The binder covers a surface of a SelB C-terminal domain-containing protein from Micrococcales where helices, loops and a stretch of strand meet. Several arginines lie here alongside alanines, valines, a methionine and a tryptophan. The binder is a 63-residue miniprotein that faces them with two helices.

Target sequence: HDPASAGLGPAEAGVAAVEDKLRVSPFVAPESRELDALGLGSTELAAAARLGRLLRLPDEVVLLPDAPARAMRVLAALEQPFTLSQARQALGTTRRVAVPLLEHLDARGWTRRVDGSLRHVVR

Starting binder sequence: SSEERRRMIEIIEDMLEILFYMQSRVEQEEEARGEETEESRREKEILLEMIRILFAMLERLKQ

Every structure and binding outcome described here is a computational prediction, not a measurement.

At the start, the binder's first helix sets acidic side chains against target R73 and R108, and F20 against target A69, M72 and W110. Its second helix meets target A76, A77, V121 and R123. All mutations are in the binder, and each variant is built on and compared with the working design, the best one so far.

## Variant 1: E10Y

E10, on the first helix, only grazes target R73. Engineered into the starting design, E10Y is predicted to loosen binding. The variant cannot be placed on the target with confidence, so the tyrosine's contacts are unknown. Losing a negative charge near an arginine may be the cost. E10 stays.

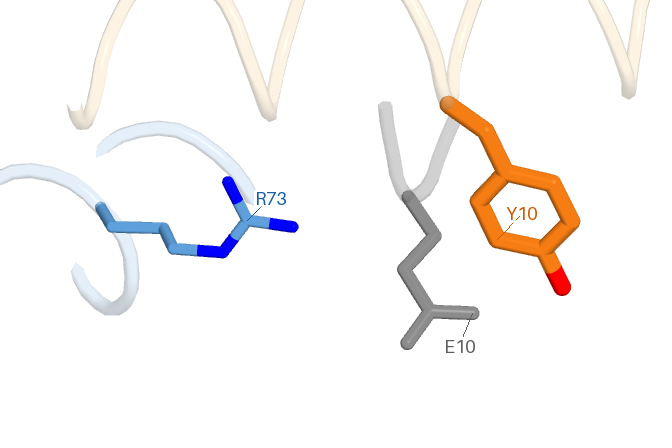
E10Y is shown beside target R73, with the old side chain in gray, the new one in orange and target residues in blue. In every panel, a dashed line is a polar contact in that particular model; a bond that most other predictions lack is treated as absent in the text.

## Variant 2: Q23H and A32Q

On the first helix, Q23 rests against target W110, while A32 has no consistent partner. Carrying Q23H and A32Q, the design is expected to be a far stronger binder. H23 keeps the contact with W110 and adds a hydrogen bond to it, and Q32 hydrogen-bonds to the backbone of target R50. Glutamine offers reach and a polar tip that alanine lacks, but either mutation could account for the gain. Both enter the working design.

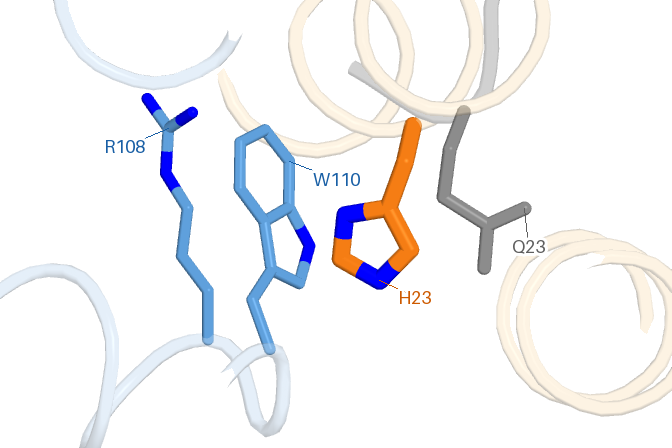
Q23H is shown with target R108 and W110.

## Variant 3: Q32L and I51M

Q32 holds the backbone of target R50, and I51, on the second helix, brushes target V122. Together, Q32L and I51M greatly weaken predicted affinity. L32 finds no lasting contact, and M51 only skims target W110 and V122. A leucine side chain cannot hydrogen-bond, which is a plausible cause, though the methionine may contribute. Neither is kept.

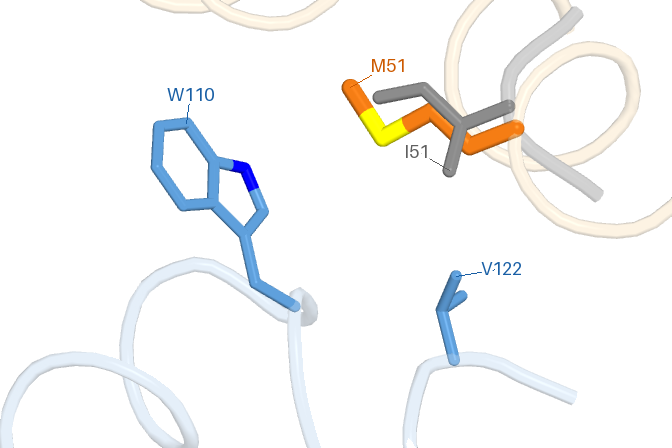
I51M is shown with target W110 and V122.

## Variant 4: S24Q and I51Y

S24, on the first helix, hydrogen-bonds to target R108, and I51 lies at the edge of target V122. Introduced together, S24Q and I51Y sharply loosen modelled binding. Neither new residue settles against the target, and the binder shifts. H23 and R52 lose their hydrogen bonds to target W110 and R123, and F55 leaves V122. One or both larger side chains may not fit the earlier arrangement. The pair is dropped.

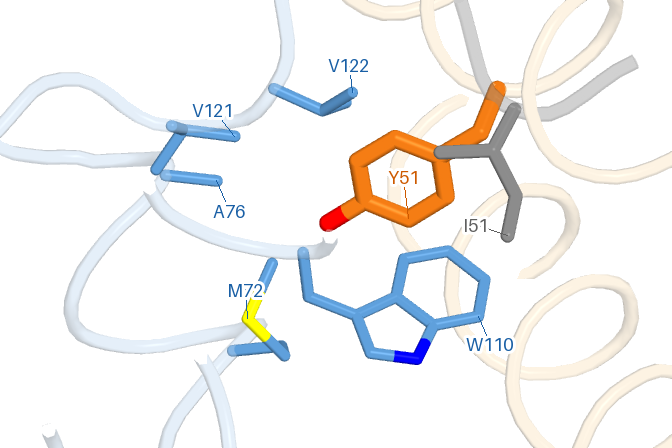
I51Y is shown with target M72, A76, W110, V121 and V122.

## Variant 5: R52Y

R52, on the second helix, lies against target V122 and R123 and hydrogen-bonds to the R123 backbone, while sitting near the like charge of target R112. With R52Y, the design is predicted to be a much weaker binder. No reliable placement emerges. The arginine's flexible reach and backbone bond may outweigh any repulsion, and R52 stays.

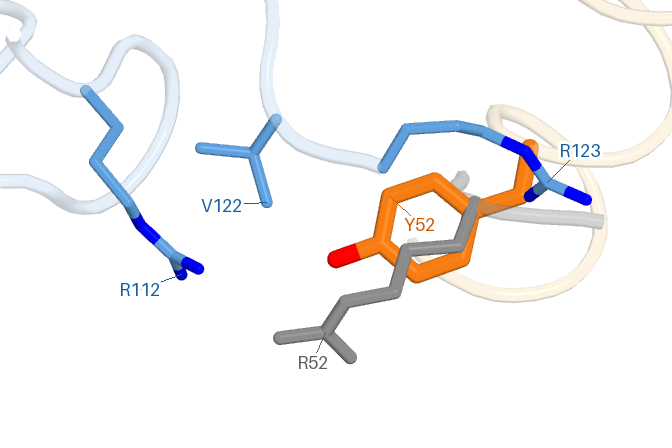
R52Y is shown with target R112, V122 and R123.

## Variant 6: Q28F and L48M

Q28, on the first helix, just reaches target G52, and L48, on the second, skims target R108, G109 and W110. The pair Q28F and L48M improves computed affinity. F28 now lies against G52, while M48 only brushes W110. S24 trades its hydrogen bond for contact with W110, R52 loses its backbone bond, and F55 exchanges target V122 for R123. Glycine leaves backbone exposed for a flat ring to cover, which may explain the gain, although the two mutations are not separated. Both are carried forward.

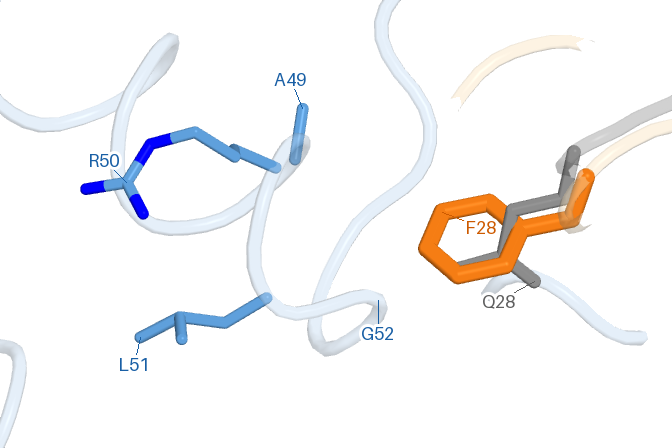
Q28F is shown with target A49, R50, L51 and G52.

## Variant 7: E17M and H23F

E17, on the first helix, lies across target A69, R70 and R73, forming salt bridges with both arginines, and H23 hydrogen-bonds to target W110. Built into the working design, E17M and H23F roughly preserve predicted binding. Both new residues keep the packing and lose the polar bonds. Elsewhere, E13 gains a salt bridge with R73 and S24 regains its bond to target R108, which may compensate. The working design is unchanged.

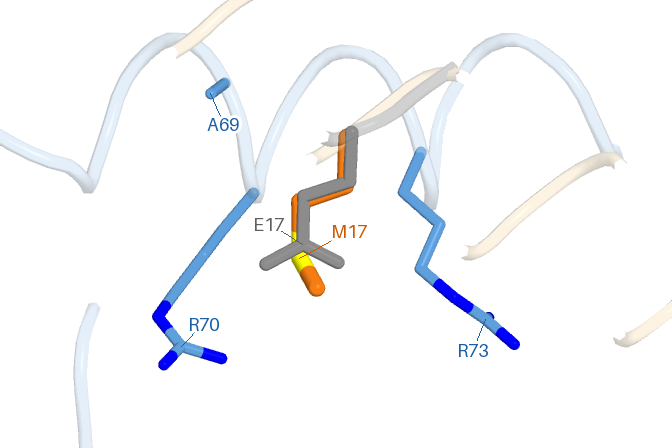
E17M is shown with target A69, R70 and R73.

## Variant 8: D14Y and S24L

D14, on the first helix, forms a salt bridge with target R73, and S24 touches target W110. Bearing D14Y and S24L, the design is expected to bind about as well as before. Y14 leans on R73, and L24 spreads over target P68, A69, R108 and W110, with small changes in contacts elsewhere. Added nonpolar contact may offset the lost charge pair. Neither mutation is adopted.

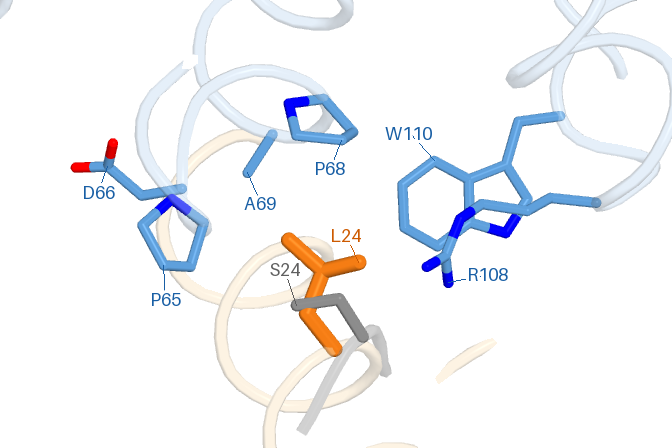
S24L is shown with target P65, D66, P68, A69, R108 and W110.

## Variant 9: H23E and K62F

H23 both packs against and hydrogen-bonds to target W110, while K62, at the end of the second helix, grazes target A76 and A77. Combining H23E and K62F weakens predicted affinity. E23 stays against W110 without the hydrogen bond, and F62 rests on A77. Since phenylalanine at position 23 also lacks that bond and appears tolerated, a charge against the tryptophan ring is a likelier problem, though F62 cannot be excluded. Both are discarded.

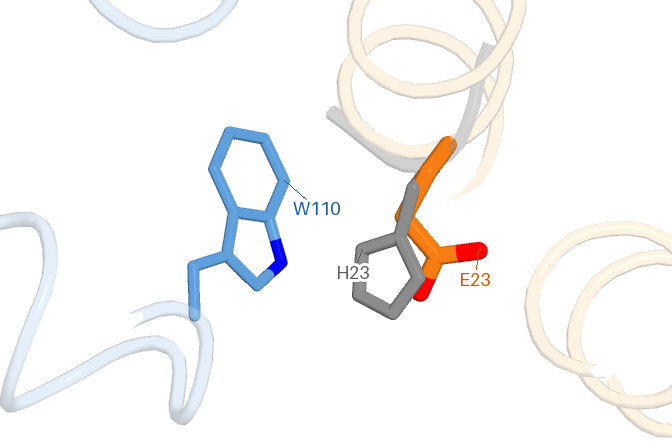
H23E is shown with target W110.

## Variant 10: E13T and F28H

On the first helix, E13 lies along target R73 and F28 covers target G52. Placed in the working design, E13T and F28H loosen computed binding. T13 hardly reaches R73, and H28 only brushes target A49, R50 and G52, although M48 gains contact with target W110 and V122. Two smaller side chains each give up packing, and either loss could be responsible. E13 and F28 remain.

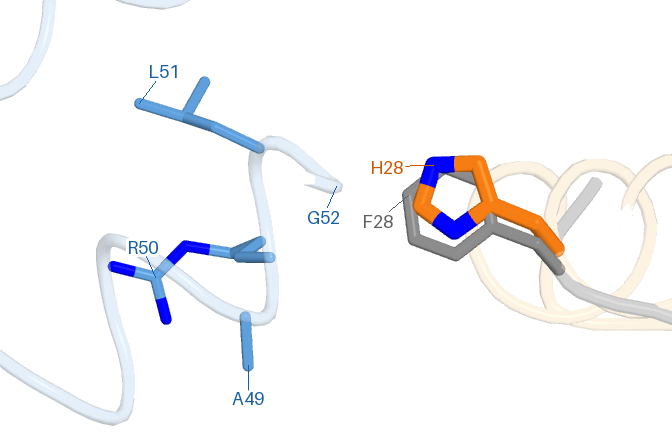
F28H is shown with target A49, R50, L51 and G52.

## Variant 11: R52D and E59T

On the second helix, R52 rests against target R123, which E59 touches only lightly. With R52D and E59T, the design is modelled as a weaker binder. Both new residues make only glancing contact with R123. An acid might seem the natural partner for an arginine, but aspartate is probably too short to replace the packing. Removing the charge of E59 may also matter. Neither is kept.

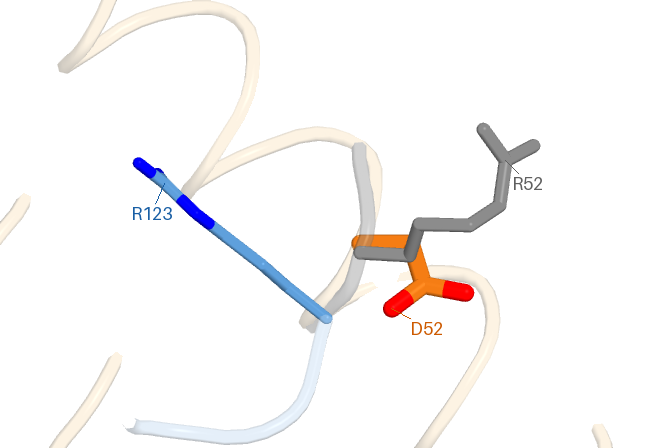
R52D is shown with target R123.

## Variant 12: I18T

I18, on the first helix, has no lasting contact with the target. I18T leaves predicted affinity about where it is. The threonine finds no partner either, which suggests that this position contributes little to the interface. I18 is retained.

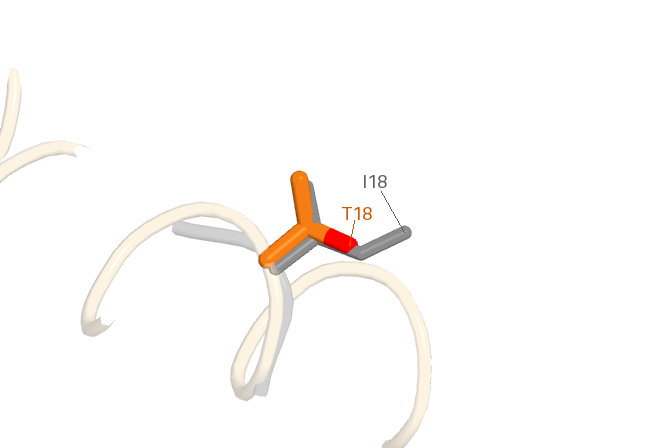
I18T is shown with no target residue close enough to draw.

## Variant 13: R52M and F55G

R52 contacts target R123, and F55, one helical turn along, sits against target A76, V121 and R123. Engineered in together, R52M and F55G are predicted to loosen binding greatly. The binder takes a different position, with M52 on target M72 and A76, and G55 scarcely meeting target R73. Glycine removes a hydrophobic side chain and tends to destabilize helices, but earlier variants without R52 also fare poorly, so both mutations may contribute. The pair is rejected.

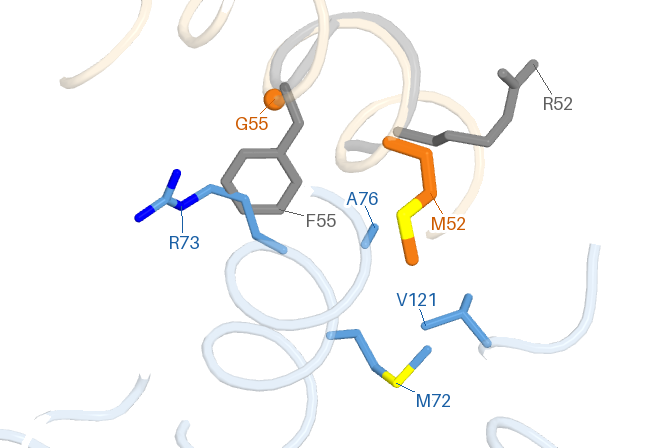
F55G and R52M are shown with target M72, R73, A76 and V121, with the old binder laid onto the new pose.

## Variant 14: E27A

E27, on the first helix, forms a salt bridge with target R108. Carrying E27A, the binder is expected to hold about as well as the working design. Alanine makes no stable contact, but S24 hydrogen-bonds to R108 and Q32 settles against target R50. These may compensate, or the bridge may be worth little, as is common where water competes for the charges. E27 stays.

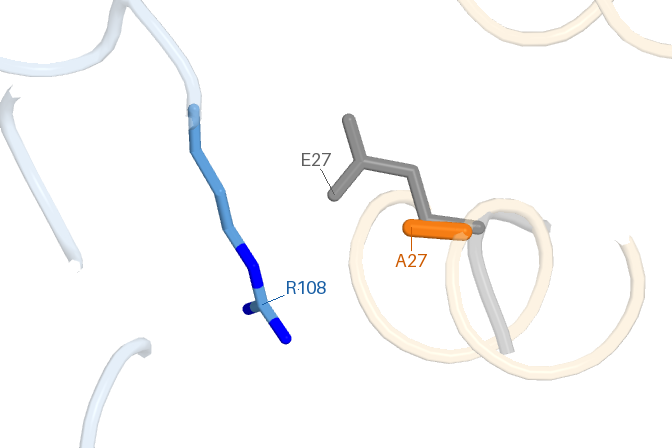
E27A is shown with target R108.

## Variant 15: K62E

K62 makes light contact with target A76 and A77. The charge reversal K62E leaves computed affinity essentially as is. E62 has no regular partner, and the alanines offer no charge to attract or repel it, so little seems to be at stake. The mutation is not adopted.

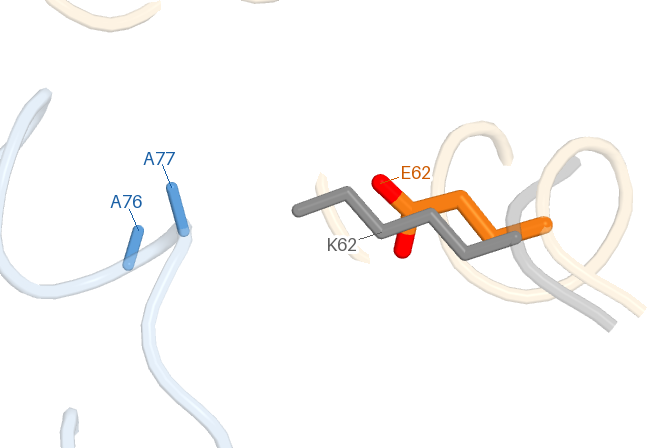
K62E is shown with target A76 and A77.

## Variant 16: K62M

The same lysine, beside target A76 and A77, now becomes an uncharged residue of similar length. Introduced alone, K62M approximately preserves modelled binding. M62 lies against A77, and F55 picks up target V122. Contact so near the end of the chain may be too flexible to add much. K62 remains.

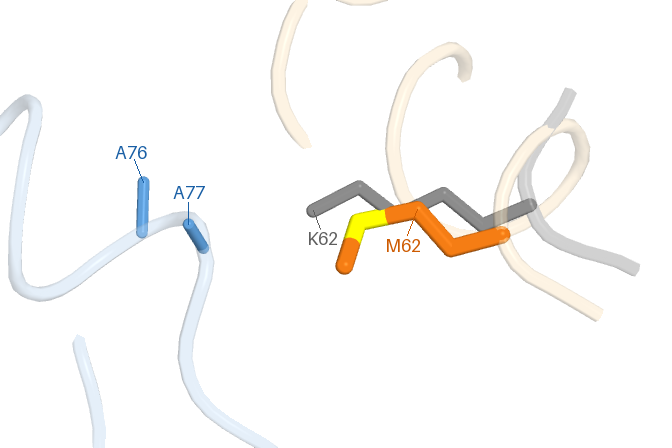
K62M is shown with target A76 and A77.

## Variant 17: S24A

In the working design, S24 touches target W110. With S24A, the binder is predicted to be about equally strong. Alanine makes the same contact, suggesting that the serine hydroxyl is dispensable here. The working design keeps S24.

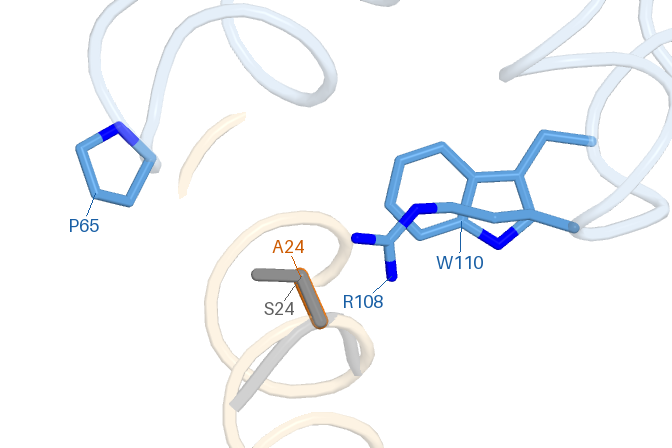
S24A is shown with target P65, R108 and W110.

## Variant 18: F55L

F55 sits against target A76, V121 and R123. F55L improves predicted affinity. L55 nestles against target V121 and V122, while M48 gains contact with V122, R52 recovers its hydrogen bond to the R123 backbone, and K62 meets target A77. A smaller side chain that is still hydrophobic probably lets the second helix seat more closely. F55L joins the working design.

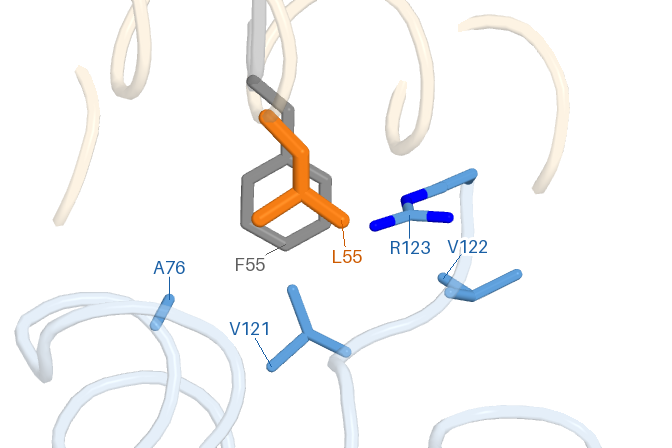
F55L is shown with target A76, V121, V122 and R123.

## Variant 19: F20K

F20, midway along the first helix, presses against target A69, M72 and W110. Built into the working design, F20K severely loosens predicted binding. The modelling yields no trustworthy arrangement of the complex. Lysine probably fails because it replaces a ring suited to this nonpolar patch with a charge that is costly to bury. F20 stays.

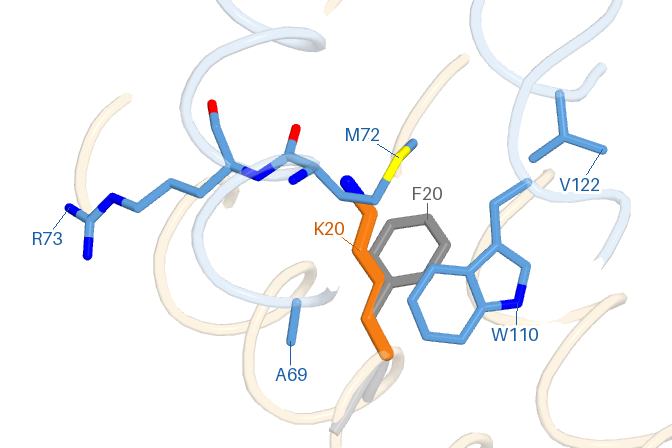
F20K is shown with target A69, M72, R73, W110 and V122, with the variant laid onto the earlier design's pose.

## The best design

Variant 18 is the best overall, carrying Q23H, Q28F, A32Q, L48M and F55L. It is predicted to bind far better than the starting design, and its interface is modelled with confidence.

Final binder sequence: SSEERRRMIEIIEDMLEILFYMHSRVEFEEEQRGEETEESRREKEILMEMIRILLAMLERLKQ

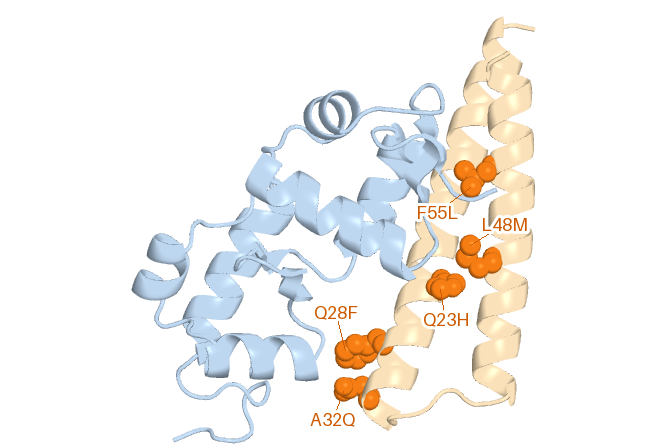
The whole final complex is shown with the target in pale blue, the binder in pale orange and the side chains that differ from the start as orange spheres.

## What this target wants from a binder

On the first helix, the predictions favor a large nonpolar side chain at position 20, here phenylalanine, over target A69, M72 and W110. They also favor an uncharged ring at 23 against target W110, phenylalanine at 28 over target G52, and glutamine at 32 to hydrogen-bond to the backbone of target R50. These last three preferences come from paired mutations and are less certain.

On the second helix, they favor arginine at 52 against target R123, despite the like charges, and leucine over phenylalanine at 55 against target V121 and V122. Methionine at 48 adds contact with V122, though its own contribution is not isolated.

Acidic residues at binder positions 10, 13, 14 and 17 suit the region around target R73, but individual salt bridges appear negotiable. Those made by D14 and E17, like that of E27 with target R108, are lost in variants with little predicted change. Binder positions 18 and 62 tolerate the replacements tried, and 24 accepts alanine or, alongside D14Y, leucine.

The predictions argue most directly against lysine at 20 and tyrosine at 10 or 52. With the caution that paired mutations require, they also disfavor an acid at 23, histidine at 28, leucine at 32, methionine or tyrosine at 51, aspartate or methionine at 52, and glycine at 55.